# Tuning a minibinder against an Imperialibacter protein

The target was a putative adhesin from Imperialibacter, possibly a single domain of it.

Target sequence: MKTIKLFTAVLALTMFSQFPANSQEVASRSLARVDRVRDGDDDGQTKEFKFKVPGSPEQYTLKVSNLQTDITFEAYSGTELVITALDYEGIPEKAKGLKPLSATGPDNTEIGLNIKTEGNVISLSGAGKAASDSDYIIKMPTAMGLSYEQESWHGGGDFVVKGLSGEVNVQSKNSDIILTDVSGPIVANTVSGDINIVFTKMNSTKPTSLAATSGDIDITMPSDAKVNFKLSVVSGEIYTDLDLKFAEKEGLKSWGGMNANPTFNGGGVEISLRAVSGDIFLRKK

Starting binder: MSPLLIAFLGFLSVILKAAKKLAEGEDGKYTPEEIESIQKFTVEYRKHKKEFKKYFRLYLSLQ

A model of the two together, with the target as the first chain:
């Protein structure tokens, strides 16, 4: 099965590279025909949807799935989710008055998304092709948790979070992960992307775990942070301006790459960084 | 088949195996041959990072 899928990918890529220029123009015209059939306002409407968190936001997690565009999460002092669709073009004219479906339910937001609550998880997912044509900005309460999993065949775009003090879990295949002014804990994984994190304050108890298979991991933390690092690279380097302390007797051996378990400021919360084809950057503010 | 596509396919094979090891907690258990392959294709990846990311995105869309 995996060998057959690999051969299929090879054939598809070869066919793309062998196509003449007019075949590429036909594909572009097919996308233009979709635009021609599209109904609604073409001026790139900005649409907003608000969702009341049904309790204390720090007890809830926003789980995002089945969404193939750039997504930005901005923490704020409010208690609702405020979701803004940028350049939302809607559904075809023939589908007016109908709702697109997805595996998780119909569009119940009028911005191409399905939202529902089960227990303390608020699930947000793309509801049909209209969501793939819009970028989204999601304002969320500062202490609320965030989870993203790339489960569809389509993914990509930047995954951006600003100012969140809640827990973050990002499981991606091809997204760059950009977290700014966060506290952790962070669990982040990407296969073909970079991880860039700027910590404003450090969660002191729960571990952070970052993995990038073919990208760099670049983190910045407060100069007074207390950290037990677990660092691993295979085909990359570790760069730092931190004053790291290494154990005099190293208990770990690797027959390739670099593994190190240094401490910063006497040690504290665990931060595990694992890169394969990328570099690790550790910075202080 | 172009040299760039051949290099990408080699990189893809190496990266998918590495990603599986990361997911299974076995990221410290590489053979010398695996490390050599990772290092070899990492050179090509760094030369063509933008194109390899594009090809990887195409691969995911076909799955």
């Amino acid at each position: 099965m995996k060998t057959i899928k690999l051969f299929t990918a090879v054939l598809a890529l070869t066919m793309f590279s062998q196509f003449p220029a007019n075949s590429q123009e036909v594909a572009s015209r097919s996308l233009a025909r979709v635009d021609r059939v599209r109904d609604g306002d073409d001026d790139g409407q900005t649409k907003e949807f608000k969702f009341k968190v049904p309790g204390s936001p720090e007890q809830y997690t926003l789980k995002v799935s089945n969404l193939q565009t750039d997504i930005t999460f901005e923490a704020y002092s409010g208690t609702e989710l405020v979701i803004t669709a940028l350049d939302y073009e809607g559904i075809p004219e023939k589908a007016k008055g109908l709702k697109p479906l997805s595996a998780t339910g119909p569009d119940n937001t009028e911005i191409g998304l399905n939202i529902k609550t089960e227990g303390n998880v608020i699930s947000l997912s793309g509801a049909g092709k209209a969501a793939s044509d819009s970028d989204y900005i999601i304002k969320m309460p500062t202490a609320m948790g965030l989870s993203y999993e790339q489960e569809s065949w389509h993914g990509g775009g930047d995954f951006v979070v600003k100012g969140l003090s809640g827990e973050v879990n990002v499981q991606s295949k091809n997204s760059d992960i950009i977290l700014t002014d966060v506290s952790g804990p962070i669990v982040a994984n990407t296969v073909s992307g970079d991880i860039n994190i700027v910590f404003t304050k450090m969660n002191s108890t729960k571990p952070t775990s970052l993995a990038a298979t073919s990208g760099d991991i670049d983190i910045t933390m407060p100069s007074d942070a207390k950290v037990n690092f677990k660092l691993s690279v295979v085909s990359g380097e570790i760069y730092t301006d931190l004053d790291l302390k290494f154990a005099e007797k190293e208990g770990l051996k690797s027959w390739g790459g670099m593994n190190a378990n240094p401490t910063f400021n006497g040690g504290g919360v665990e931060i595990s960084l694992r890169a394969v084809s990328g570099d690790i950057f550790l910075r202080k503010k | 088949m172009s040299p760039l596509l051949i290099a990408f396919l080699g990189f893809l094979s190496v990266i998918l195996k590495a990603a599986k090891k990361l997911a299974e907690g076995e990221d410290g258990k590489y053979t010398p041959e695996e490390i050599e392959s990772i290092q070899k294709f990492t050179v090509e990846y760094r030369k063509h990072k933008k194109e390899f990311k594009k090809y990887f995105r195409l691969y995911l869309s076909l799955q």

All structures and binding outcomes here came from computational prediction, not measurement.

## 1. F11Y

F11Y, in helix 1 of the binder, left predicted binding about the same. The phenylalanine had rested against target S214, while the tyrosine contacted and hydrogen-bonded to both S214 and S277. The binder also moved and lost contacts with target V10 and L13, which may have offset the gain. The starting design remained the baseline.

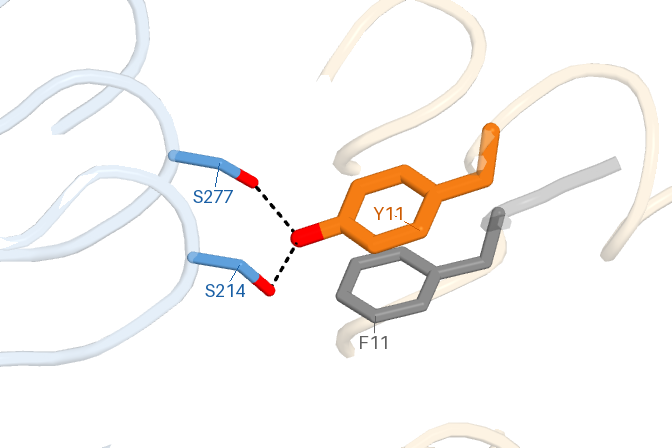
F11Y beside target S214 and S277, with the old side chain gray, the new one orange and target residues blue. Each close-up shows one of several predicted models, with close polar atoms joined by dashes; the text follows the consensus of the predictions, so the two can differ.

## 2. K53S

With K53S in helix 3, the binder was predicted to bind more weakly. The lysine had formed a salt bridge with target D176, whereas the short, neutral serine made no lasting contact. Losing that charge pair was the likely cause, although contacts with target V10, L13 and T14 also thinned. K53 stayed.

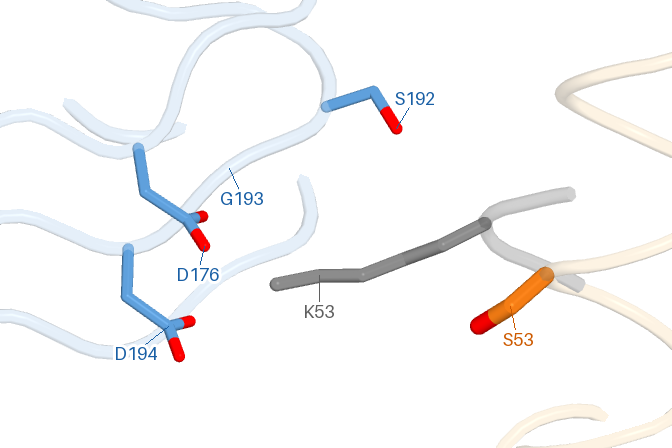
K53S with target D176, S192, G193 and D194.

## 3. R57Q

R57Q, also in helix 3, was computed to be roughly neutral. The arginine had only grazed target G155 and N174. Glutamine's amide hydrogen-bonded to N174, but binder M1 and L9 lost touch with target V10. The edit was not kept.

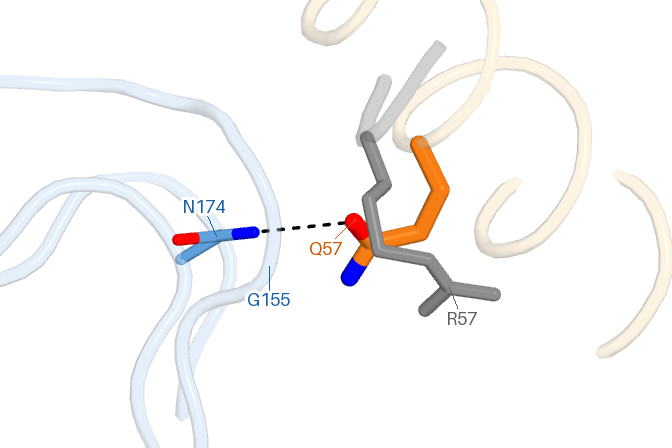
R57Q near target G155 and N174.

## 4. A18N

Predicted binding was stronger with A18N in helix 1. Both side chains lay against target V276, so the local contact did not explain the gain. The binder settled differently: its L22 reached target A211, and its M1 and L5 changed partners near the target's N-terminus. This variant became the baseline.

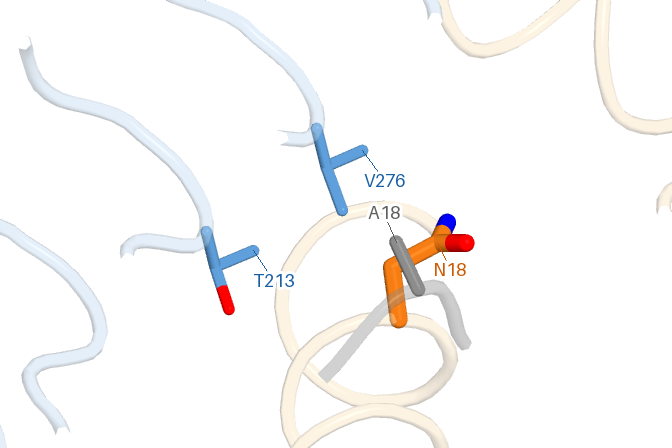
A18N with target T213 and V276.

## 5. Q39E

Q39E, in helix 2, made no real difference to predicted binding. Glutamine and glutamate each only brushed target S235, so the new charge had no evident partner. The binder shifted, its M1 and L5 left target A12 and M15, and the baseline stood.

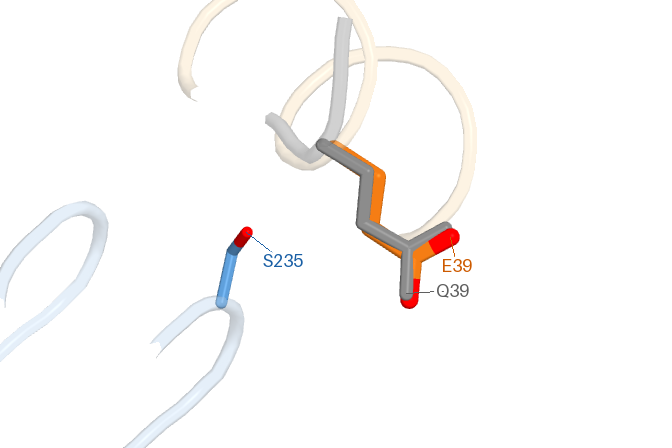
Q39E near target S235.

## 6. S13P

The S13P variant, edited in helix 1, was predicted to bind more tightly. Neither side chain had a stable contact with the target. The binder moved, bringing its T42 against target S277, while its M1, L5 and L22 gave up A12, M15 and A211. Proline often bends a helix and may have acted indirectly, but the contacts left the cause unclear. The new baseline carried A18N+S13P.

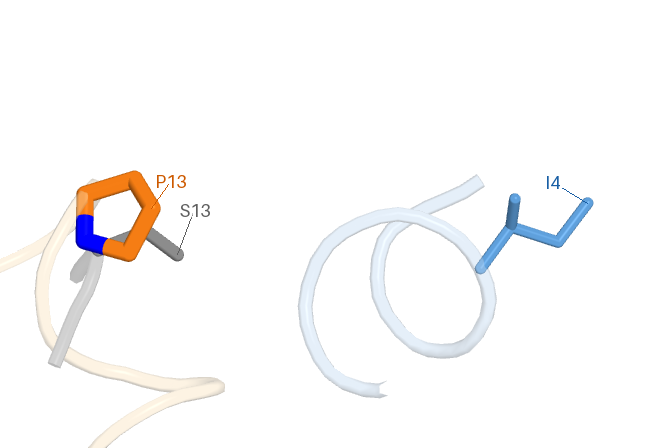
S13P with target I4.

## 7. Q39E

On this baseline, Q39E again left predicted binding essentially unchanged. Glutamine skimmed target S235 and G256, and glutamate only S235. This helix 2 position seemed too peripheral for the charge to matter, and Q39 stayed.

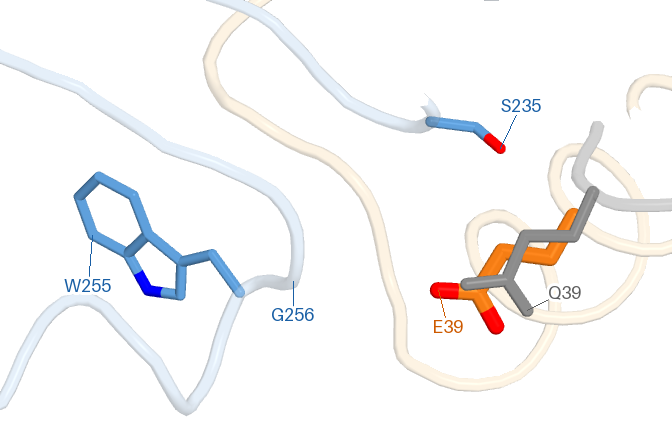
Q39E with target S235, W255 and G256.

## 8. R57P

R57P in helix 3 was computed to be strongly unfavorable. Arginine had lightly touched target W153, G155 and N174, and proline still grazed W153 and N174. However, the binder shifted and its L60 lost target K173 and N174, though its L22 regained A211. Since glutamine had been tolerated here, proline probably harmed the helix itself, having no backbone NH to donate. The edit was discarded.

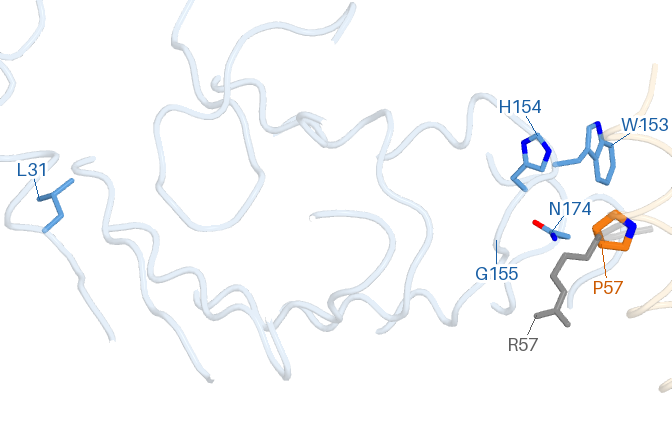
R57P with target W153, H154, G155 and N174.

## 9. R46K

Predicted binding held about level with R46K in helix 2. Despite some movement of the binder, lysine preserved the salt bridge that arginine had made with target D279. Either long, positive side chain appeared to serve, and R46 was retained.

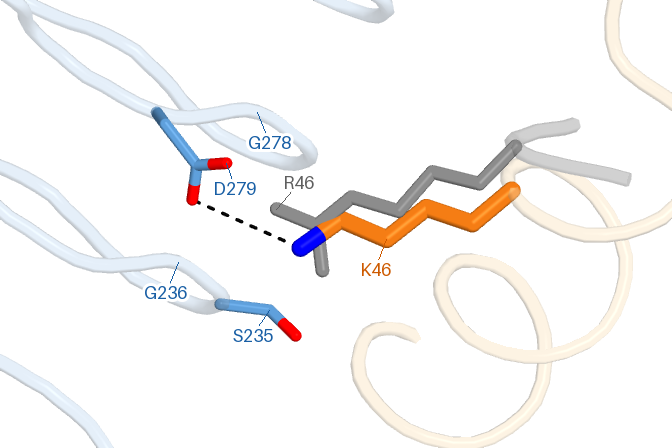
R46K with target S235, G236, G278 and D279.

## 10. N18L

With N18L in helix 1, the binder was predicted to bind much more weakly. Leucine met target V276, as asparagine had, but the binder was displaced. Although leucine would normally suit a valine partner, it may have been too bulky for a spot that had accepted alanine and asparagine. The baseline kept N18.

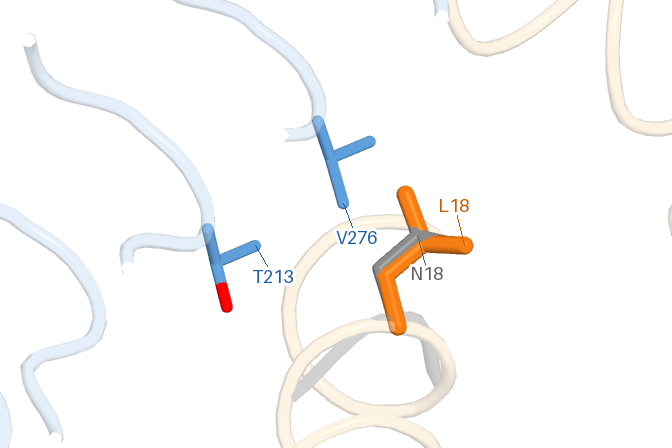
N18L with target T213 and V276, the old binder laid onto the new pose.

## 11. L5I

L5I, early in helix 1, had no clear effect on predicted binding. Leucine had no persistent partner in the baseline, while isoleucine leaned against target L13. This added hydrophobic contact apparently counted for little, and the edit was dropped.

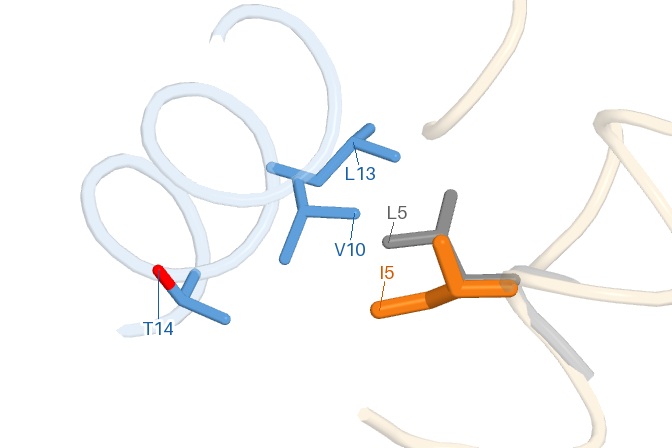
L5I with target V10, L13 and T14, the old binder laid onto the new pose.

## 12. I38W

Predicted binding was far weaker with I38W in helix 2. Isoleucine had nestled against target V234 and V276, a good match of aliphatic side chains. The tryptophan variant could not be placed reliably on the target, so its contacts were unknown. Its large rings probably did not fit, and I38 stayed.

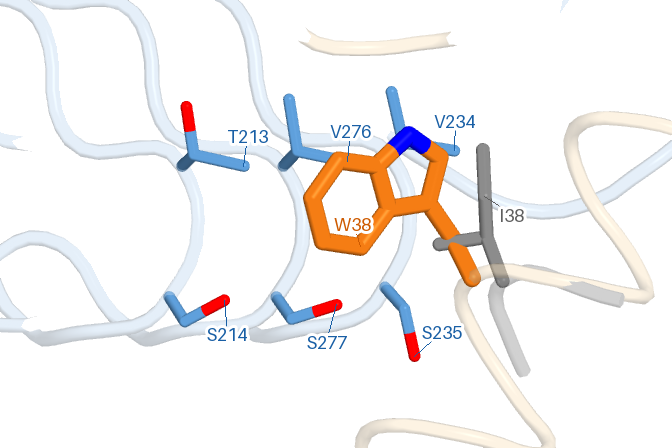
I38W with target residues including V234 and V276, the variant laid onto the earlier design's pose.

## 13. R46P

R46P in helix 2 was computed to be highly unfavorable. Arginine had paired with target D279, but the variant had no trustworthy bound position. Unlike lysine, proline both removed the charge and risked distorting the helix, and these possible causes could not be separated. The baseline was unchanged.

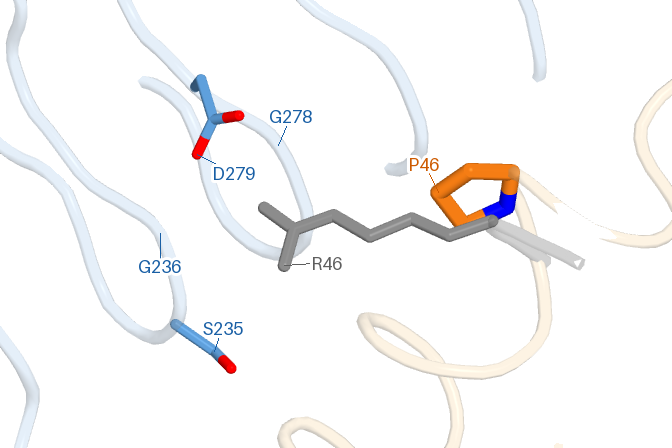
R46P with target S235, G236, G278 and D279.

## 14. Y30W

The Y30W variant, edited in the loop between helices 1 and 2, was predicted to bind about as well as the baseline. Tyrosine had touched target V234, and tryptophan reached V276 too as the binder adjusted. The loop seemed to have room for a larger ring without benefiting from it, so Y30 stayed.

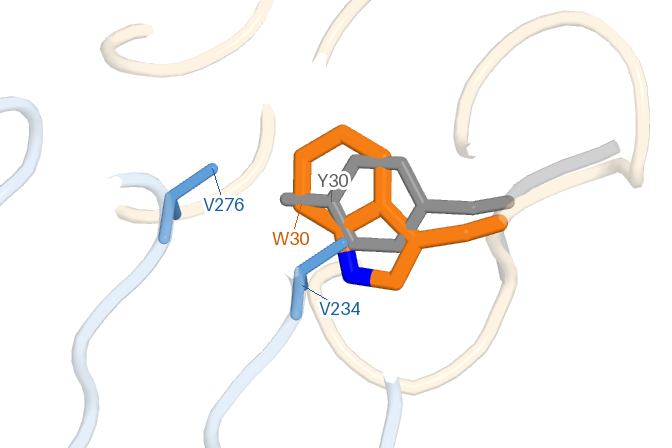
Y30W with target V234 and V276, the old binder laid onto the new pose.

## 15. F56V

F56V in helix 3 made predicted binding much weaker. The phenylalanine ring had spanned target N174, V191 and S192, while valine reached only S192. The binder moved, and its L60 also lost N174. Valine was probably too small to cover this patch, and it favors helices less. F56 was retained.

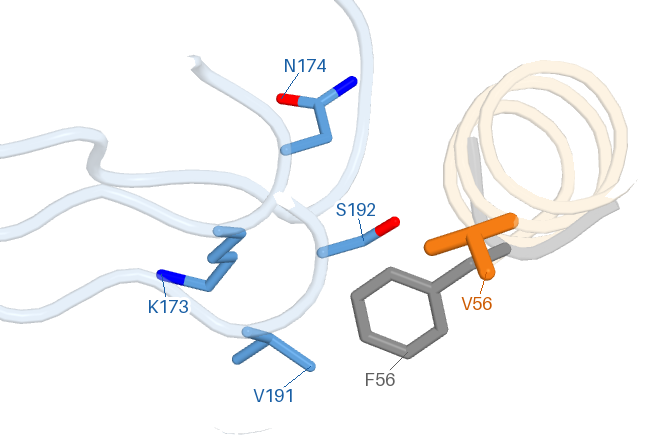
F56V with target K173, N174, V191 and S192.

## 16. N18A

N18A, which restored the original helix 1 residue, was predicted to bind more tightly. Alanine kept the contact with target V276. As the binder resettled, its L22 gained target A211, its F56 traded V191 for W153, and its T42 lost packing against S235 and S277. Asparagine had been preferred alongside S13 and alanine alongside P13, so the better choice at position 18 seemed to depend on the rest of the helix. This variant became the baseline.

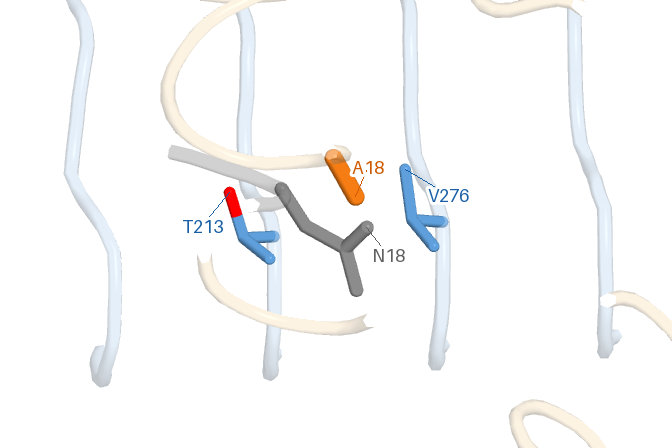
N18A with target T213 and V276.

## What the predictions favor

The best design came from variant 16 and differed from the start only by S13P. It was predicted to bind much more tightly than the starting binder, with a confidently modelled interface.

Final binder: MSPLLIAFLGFLPVILKAAKKLAEGEDGKYTPEEIESIQKFTVEYRKHKKEFKKYFRLYLSLQ

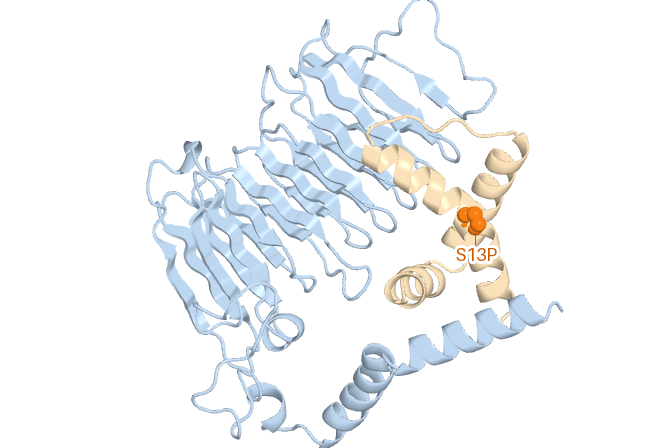
The whole final complex, with the target pale blue, the binder pale orange and the side chain that differs from the start as orange spheres.

The predictions favored a snug hydrophobic center. Binder A18, A19, L22, Y30 and I38 covered target V191, A211 to T213, V234 and V276. Position 18 suited a small side chain and position 38 a medium aliphatic one, while position 30 accepted either aromatic tried. Position 56 favored a large ring, which ended up against target W153 and S192.

Around this center, the modelled interface used complementary charges. Binder R46, K49 and K53 paired with target D279, D194 and D176, and binder D27 with target R274. Lysine could replace R46, whereas the roles of K49 and D27 went untested, as did the hydrogen bonds from binder T42 to target S235 and S277.

Proline was favored at binder position 13, for uncertain reasons, and extra contacts at positions 5, 11, 30 and 57 brought no clear predicted gain. The predictions argued against crowding positions 18 or 38, shrinking F56, removing the charge of K53, and placing proline at 46 or 57.